The target is a type III secretion system chaperone from Hydrogenophaga, or possibly one domain of it. Its binding site comprises the face of a β-sheet, an edge strand with an adjoining loop, and a neighboring helix.

Target sequence: MHPSELERCLQQAAELSGIHALLRHPEHDDMWSVVLDGSAVLYAESEPARGRLSLWAELGLLADPQQRDAVHGLMARYAASVERSRIVLGDAGVYELHSHWPLRPGRPADLAALFDHIAPVVHSWREILARPPVERPPPATLDACLAELAVRYCV

The starting design is a 66-residue minibinder: MSRKEIREKLYKLPEIIIFLKKHGVTPLNSDKARITEKNGVTYAEIEKDSYDEVVEELEELKEELE

Backbone model:
Amino acid sequence: MHPSELERCLQQAAELSGIHALLRHPEHDDMWSVVLDGSAVLYAESEPARGRLSLWAELGLLADPQQRDAVHGLMARYAASVERSRIVLGDAGVYELHSHWPLRPGRPADLAALFDHIAPVVHSWREILARPPVERPPPATLDACLAELAVRYCV
Amino acid sequence: MSRKEIREKLYKLPEIIIFLKKHGVTPLNSDKARITEKNGVTYAEIEKDSYDEVVEELEELKEELE
Repeated sequence: MHPSELERCLQQAAELSGIHALLRHPEHDDMWSVVLDGSAVLYAESEPARGRLSLWAELGLLADPQQRDAVHGLMARYAASVERSRIVLGDAGVYELHSHWPLRPGRPADLAALFDHIAPVVHSWREILARPPVERPPPATLDACLAELAVRYCV
Repeated sequence: MSRKEIREKLYKLPEIIIFLKKHGVTPLNSDKARITEKNGVTYAEIEKDSYDEVVEELEELKEELE
């Protein structure tokens, strides 16, 4: 896919979805910021040699270290249930959501659906990670979050 | 490009754009920056040599609205 064609797809997808802004990188014409609902930012990078648009968002730091094993378990279950998305631990302990969109067939409607899918997922993971330390986290809250993510993003 | 470099170059502009949209501020257009709105989406393309200057001007505008 030609770079100008990709930018048109991004613009069309943005206008078909709930995103607020599409910002071109000042030095690289193969990179953009996508401003999602809830003040989240999705970064986009074209990888034509791999036939895809790479997408990633910062989710934040884990606020309660005592929840690390439970949160990592939830992330592993999410990755197993969602085909094109995964969560990694990046630099300085910042968790990142990674996804991708195939340049072939390169349909703007599919990219728009992906933007609409990613936005609430980013918000939910930011909420999970930002939960403050508690003496005893309620099991029902964790289970409810897992069930909501599985239903909402596997359908 | 590394993710650190991407974050450093794009970090402030999204936050400023969100704030300006929330306050209904008219998009800025000039020879150095093309900021437009279509169908509820803000588009921004800023000359790389003017990026820091444009971001500073938008930050000053944001501060005036706070």

The binder's first helix lies across the target's sheet, while its second strand pairs with the backbone of target His20, Leu22 and Arg24. Each mutant is compared with the parent sequence, meaning the best design so far, and all replacements are in the binder. Every structure and binding outcome here is computed rather than measured.

The first mutant combines p.Gly40Ser, p.Tyr43His and p.Tyr51Gln. Binder Gly40 grazes target His20, binder Tyr43 packs against target Gln11, Glu15 and Leu22, and binder Tyr51 rests on target Pro26. What follows for predicted binding is severe impairment. No reliable pose emerges, so the loss of the tyrosine contacts is only a plausible cause.

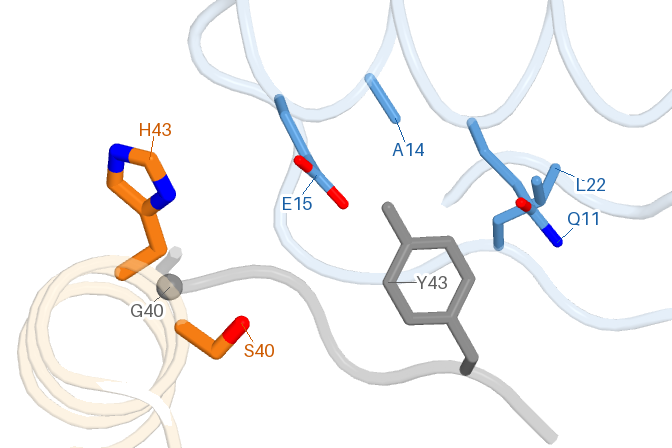
Replacements p.Tyr43His and p.Gly40Ser are laid onto the parent's pose near target Gln11, Glu15 and Leu22, with old side chains gray, new ones orange and target residues blue. These views use one predicted model apiece and draw its polar contacts as dashes; the text follows the consensus of the predictions, so the two can differ.

The next mutant carries p.Lys21Tyr, p.Thr42Phe and p.Tyr43Leu. Binder Lys21 hydrogen-bonds to the backbone of target His20, binder Thr42 pairs with the edge strand, and binder Tyr43 hydrogen-bonds to target Glu15 and the Gln11 backbone. Swapping in all three is predicted to leave a far weaker binder. The complex cannot be modelled with confidence. Lost polar contacts may contribute, but no single replacement can be blamed.

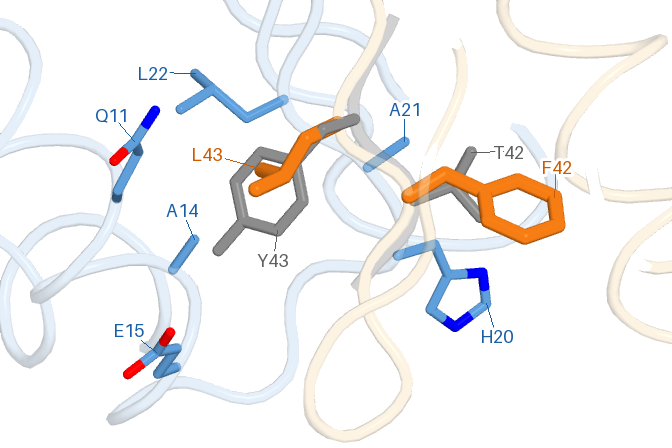
Replacements p.Tyr43Leu and p.Thr42Phe are shown with target Gln11, Glu15, His20, Ala21 and Leu22.

Replacement p.Lys38His alters a residue of the binder's first strand that lies against target Glu15. For this mutant, predicted binding persists essentially unchanged. Histidine forms a hydrogen bond to the same glutamate, apparently an even trade, and the parent sequence keeps its lysine.

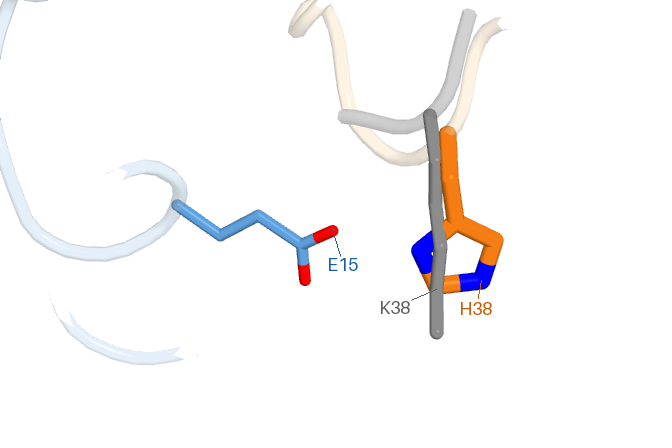
Replacement p.Lys38His is shown beside target Glu15.

In p.Lys48Phe, an aromatic ring replaces a loop lysine that touches target Pro26 and Glu27. Predicted affinity after this replacement is reduced. Phenylalanine retains only the Glu27 contact, and contacts near the binder's amino terminus also shift. A flexible, positive side chain probably suits this acidic neighbor better than a nonpolar ring does.

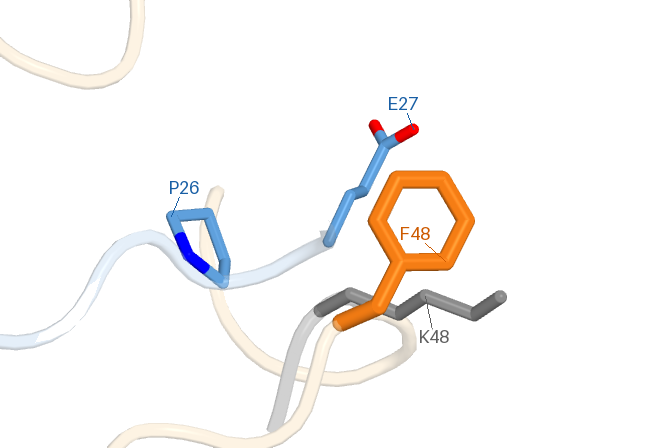
Replacement p.Lys48Phe is shown with target Pro26 and Glu27.

Replacement p.Tyr11Asn changes a first-helix residue with no consistent target contact. The prediction registers no real change from the parent sequence, which is retained. Asparagine only brushes target Tyr43, suggesting that neither side chain contributes much here.

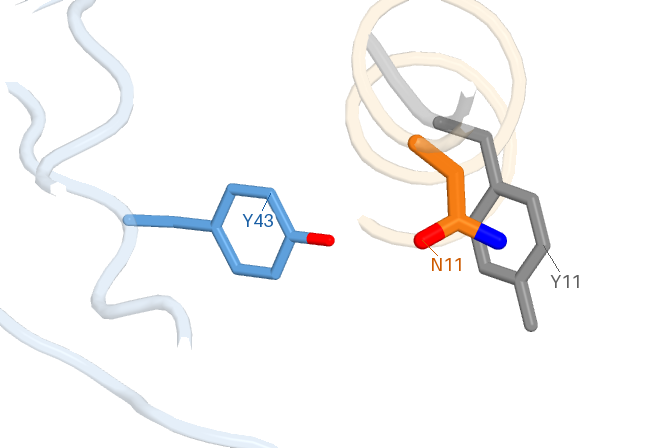
Replacement p.Tyr11Asn is shown near target Tyr43.

Its neighbor, binder Leu10, packs against target His25 and Ser33, and p.Leu10Ala cuts this side chain to a methyl group. If the replacement were made, binding would be expected to stay about the same. Alanine scarcely reaches the target, but binder Tyr11 now engages target Tyr43 and Glu58, and binder Arg3 forms a salt bridge with target Glu45. These gains may offset the lost packing. Leucine stays in the parent sequence.

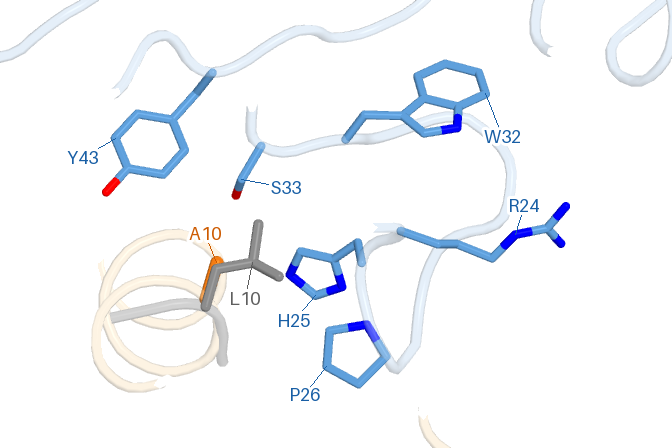
Replacement p.Leu10Ala is shown among target His25, Trp32, Ser33 and Tyr43.

Another mutant joins p.Met1Leu, p.Pro14Leu and p.Glu45Tyr. Binder Met1 touches target His25, His28 and Met31, binder Pro14 sits on target Leu23 and Val41, and binder Glu45 forms a salt bridge with target Arg24. The predicted consequence is a large impairment of binding. No dependable pose is found. Crowding at position 14 and removal of the salt bridge are both possible reasons.

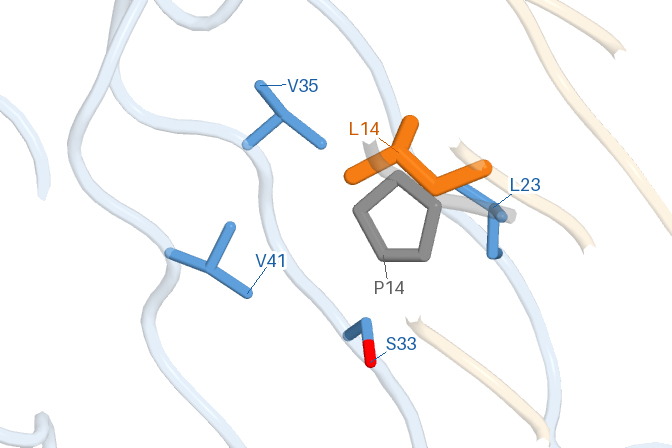
Replacement p.Pro14Leu is shown with target Leu23, Ser33, Val35 and Val41.

Replacement p.Lys21Arg keeps the positive charge of the first-helix residue that hydrogen-bonds to the backbone of target His20. Swapping in arginine is predicted to give a stronger binder. It preserves that bond and also packs against His20, probably helped by its broad, flat guanidinium group. Among other shifts, binder Ile6 gains a backbone hydrogen bond to target His25. This mutant becomes the parent sequence.

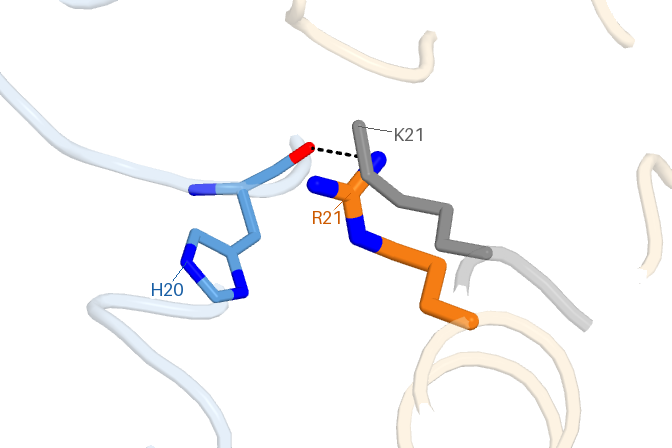
Replacement p.Lys21Arg is shown beside target His20.

In the second strand, p.Ala44Leu enlarges a residue whose backbone pairs with target Leu22 and Arg24. For this mutant, predicted binding improves. The contacts do not readily explain why: leucine makes only glancing contact with target Leu22, Leu23 and Arg24, and although binder Pro14 now reaches target Ser33, other packing is lost. Leu44 joins Arg21 in the parent sequence.

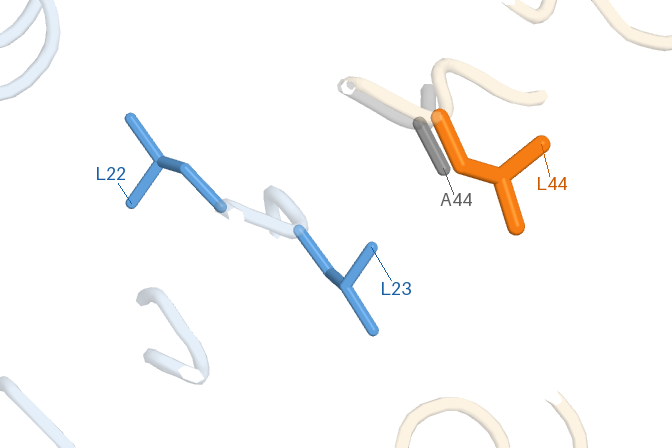
Replacement p.Ala44Leu is shown with target Leu22 and Leu23.

Replacement p.Leu10Phe enlarges a residue that now touches target His25, Met31, Trp32, Tyr43 and Trp56 and makes a backbone hydrogen bond to target Ser33. Computed affinity after the replacement is reduced. The ring lies toward target residues 23 to 26, while binder Lys9 loses its contact with target His25 and its salt bridge to target Glu27. Since alanine was tolerated in an earlier parent, excess bulk that disturbs a neighbor is the likely problem.

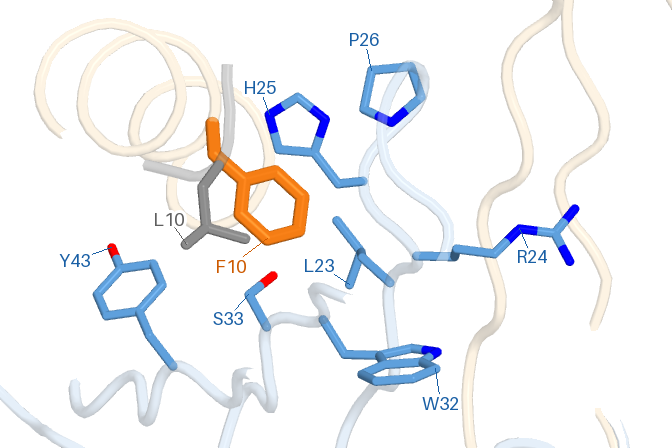
Replacement p.Leu10Phe is shown among target Leu23, Arg24, His25, Pro26 and Tyr43.

The next mutant combines p.Lys9Trp, p.Leu10Lys and p.Lys38Val. Binder Lys9 lies along target His25, Pro26 and Glu27, binder Leu10 sits on the sheet, and binder Lys38 touches target Glu15. The prediction is a large regression from the parent sequence. Valine still touches Glu15, but tryptophan cannot make the Glu27 salt bridge, and the new Lys10 contacts only target Tyr43. Removing a paired charge while placing another in largely nonpolar surroundings may explain the loss, though the effects cannot be separated.

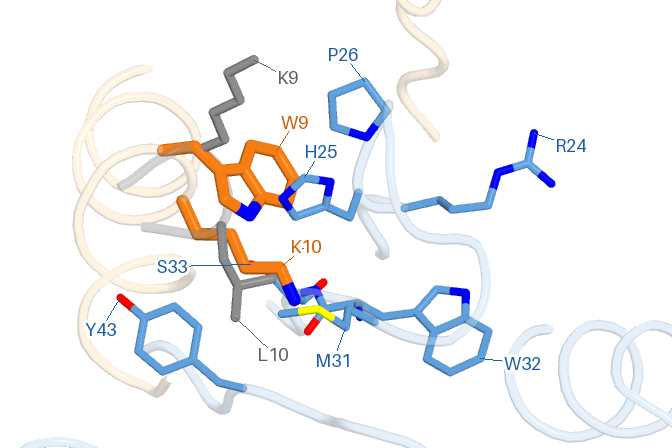
Replacements p.Leu10Lys and p.Lys9Trp are shown with target His25, Pro26, Met31, Trp32 and Tyr43.

Replacement p.Thr42Asp alters a strand residue that pairs with target His20 and Leu22 and rests against target Ala21. If it were made, binding would be expected to suffer. All of these contacts survive, so they offer no explanation. One inference is that β-branched threonine supports the strand conformation better than aspartate.

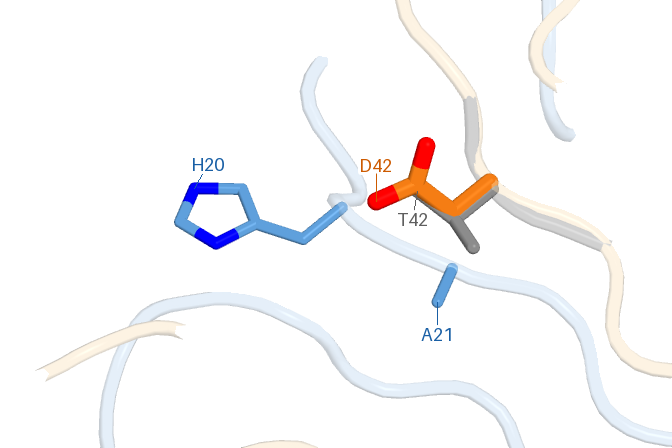
Replacement p.Thr42Asp is shown beside target His20 and Ala21.

With p.Thr42Gln, the same threonine beside target Ala21 gives way to a longer, neutral side chain. What follows for predicted binding is impairment. Backbone pairing and Ala21 packing again persist, although binder Lys9 loses contact with target His25. Negative charge cannot account for both results at position 42, whereas the loss of a compact, β-branched side chain could.

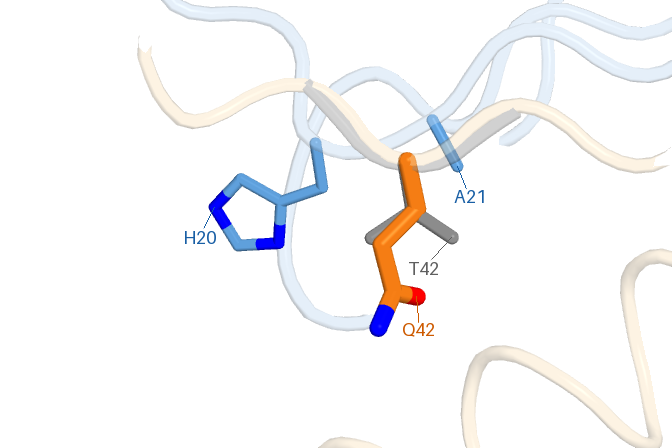
Replacement p.Thr42Gln is shown beside target His20 and Ala21.

In the binder's second helix, p.Tyr51Lys replaces the ring resting on target Pro26. Swapping in lysine is predicted to leave a much weaker binder. Lysine still touches Pro26 and even forms a salt bridge with target Glu27, but binder Lys9 loses its packing on that glutamate and binder Ile6 lets go of target His25. Aromatic rings stack well on proline, and an added charge pair apparently cannot make up for losing the ring and unsettling these contacts.

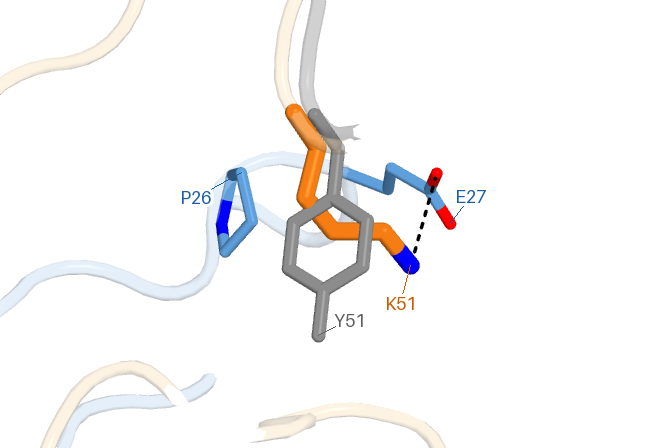
Replacement p.Tyr51Lys is shown with target Pro26 and Glu27.

Replacement p.Tyr43Asn shortens the binder residue that packs against target Gln11 and Leu22 and hydrogen-bonds to target Glu15. For this mutant, predicted binding deteriorates sharply. Asparagine makes a hydrogen bond to Gln11 but supplies neither the packing nor the bond to Glu15. This single replacement isolates the importance of the tyrosine, whose ring and hydroxyl seem well suited to the space between the target's helix and edge strand.

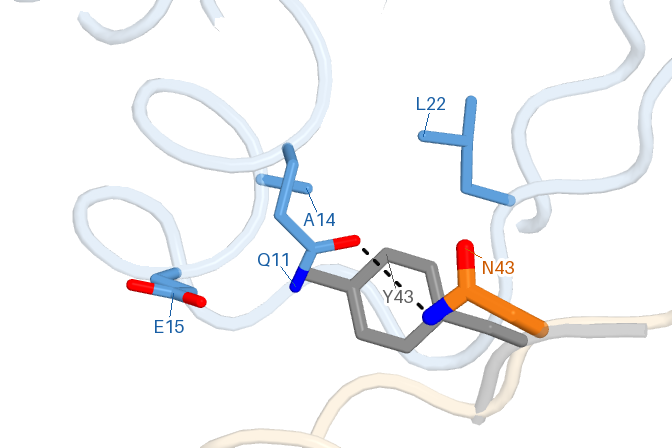
Replacement p.Tyr43Asn is shown with target Gln11, Ala14, Glu15 and Leu22.

A further mutant carries p.Ile6Asn, p.Lys9Gln and p.Tyr43Thr. Binder Ile6 touches target His25, His28 and Met31, binder Lys9 pairs with target Glu27, and binder Tyr43 spans target Gln11, Glu15 and Leu22. Predicted affinity after these replacements is greatly reduced. Asn6 and Gln9 hydrogen-bond to target His28 and His25 respectively, but the Glu27 salt bridge disappears and Thr43 hardly reaches the target. Given the asparagine result at position 43, losing the tyrosine could be enough, though the other replacements may contribute.

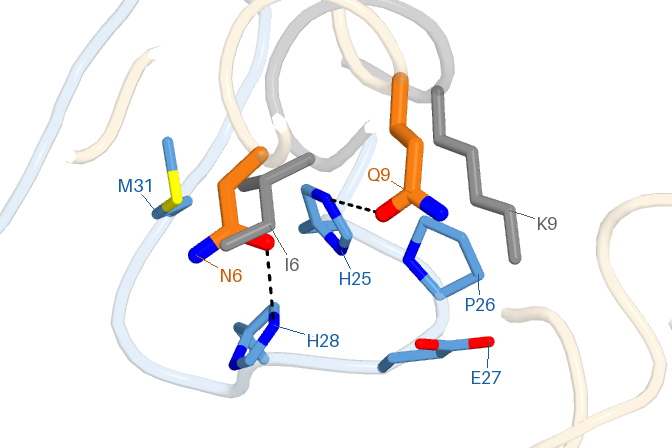
Replacements p.Ile6Asn and p.Lys9Gln are shown with target His25, Glu27, His28 and Met31.

Replacements p.Arg7Pro, p.Pro14Ser and p.Ile46Val are made together. In the parent sequence, Arg7 has no stable target contact, Pro14 sits on target Leu23, Ser33 and Val41, and Ile46 grazes target Pro26. The prediction is an improvement on the parent sequence. Pro7 packs against target Met31, Tyr43 and Trp56, Ser14 hydrogen-bonds to target Ser33 while still touching target Val41, and Val46 settles onto target Pro26. Both the nonpolar packing and the pairing of serines could help, but none can be credited alone. All three replacements are carried forward.

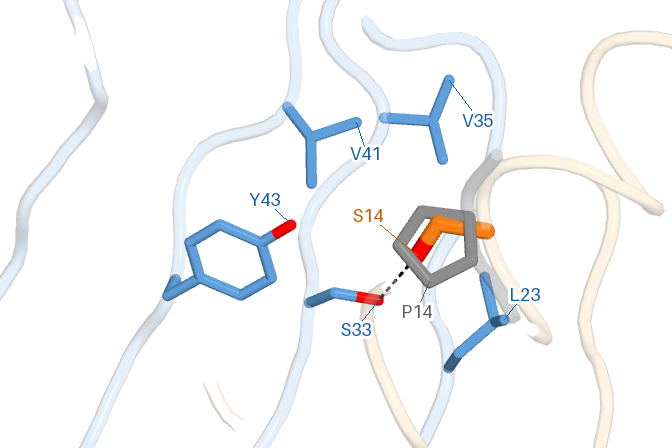
Replacement p.Pro14Ser is shown with target Leu23, Ser33, Val35, Val41 and Tyr43.

Replacement p.Ile17Val trims a first-helix residue that only skims target Ala21 and Leu23. If it were made, predicted binding would be essentially untouched. Valine packs against Leu23, but the two similar side chains appear interchangeable here, and isoleucine is retained.

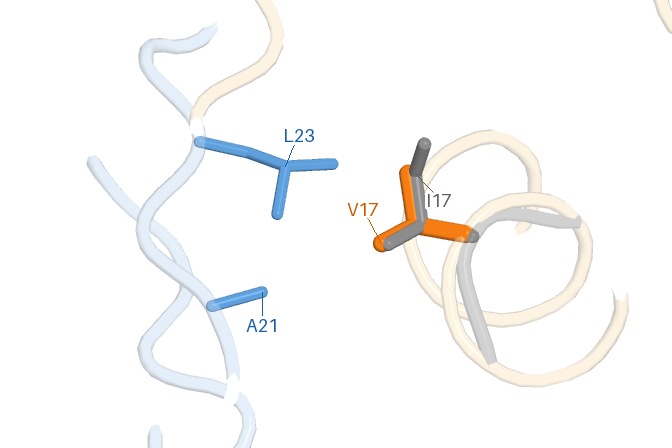
Replacement p.Ile17Val is shown near target Ala21 and Leu23.

The best design therefore carries p.Arg7Pro, p.Pro14Ser, p.Lys21Arg, p.Ala44Leu and p.Ile46Val. Its interface is modelled with confidence, and it is predicted to bind far better than the starting design.

Final sequence: MSRKEIPEKLYKLSEIIIFLRKHGVTPLNSDKARITEKNGVTYLEVEKDSYDEVVEELEELKEELE

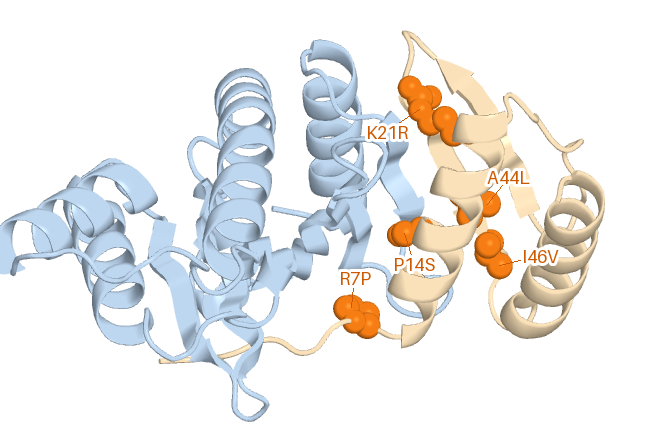
The whole final complex is shown with the target pale blue, the binder pale orange and the side chains that differ from the start as orange spheres.

Against this target, the predictions favor a binder that pairs with the edge strand and covers the adjacent sheet. Along the binder's pairing strand, they favor β-branched threonine at 42, tyrosine at 43 to pack and hydrogen-bond against the target's helix, and leucine at 44, which rests on target Leu23 in the final model. Arginine is preferred to lysine at binder position 21, beside target His20.

Over the sheet, the predictions favor a nonpolar residue no bulkier than leucine at binder position 10. Binder Pro7 and Ser14 are favored there as a set with Val46, which touches the target's loop. That loop is also served by binder Tyr51 on target Pro26, by a lysine rather than phenylalanine at binder position 48, and probably by the salt bridge from binder Lys9 to target Glu27.

The predictions disfavor shortening binder Tyr43, exchanging Tyr51 for lysine, crowding position 10, and putting aspartate or glutamine at 42. At neither tyrosine does a new hydrogen bond or salt bridge make up for the loss of the aromatic side chain in predicted binding.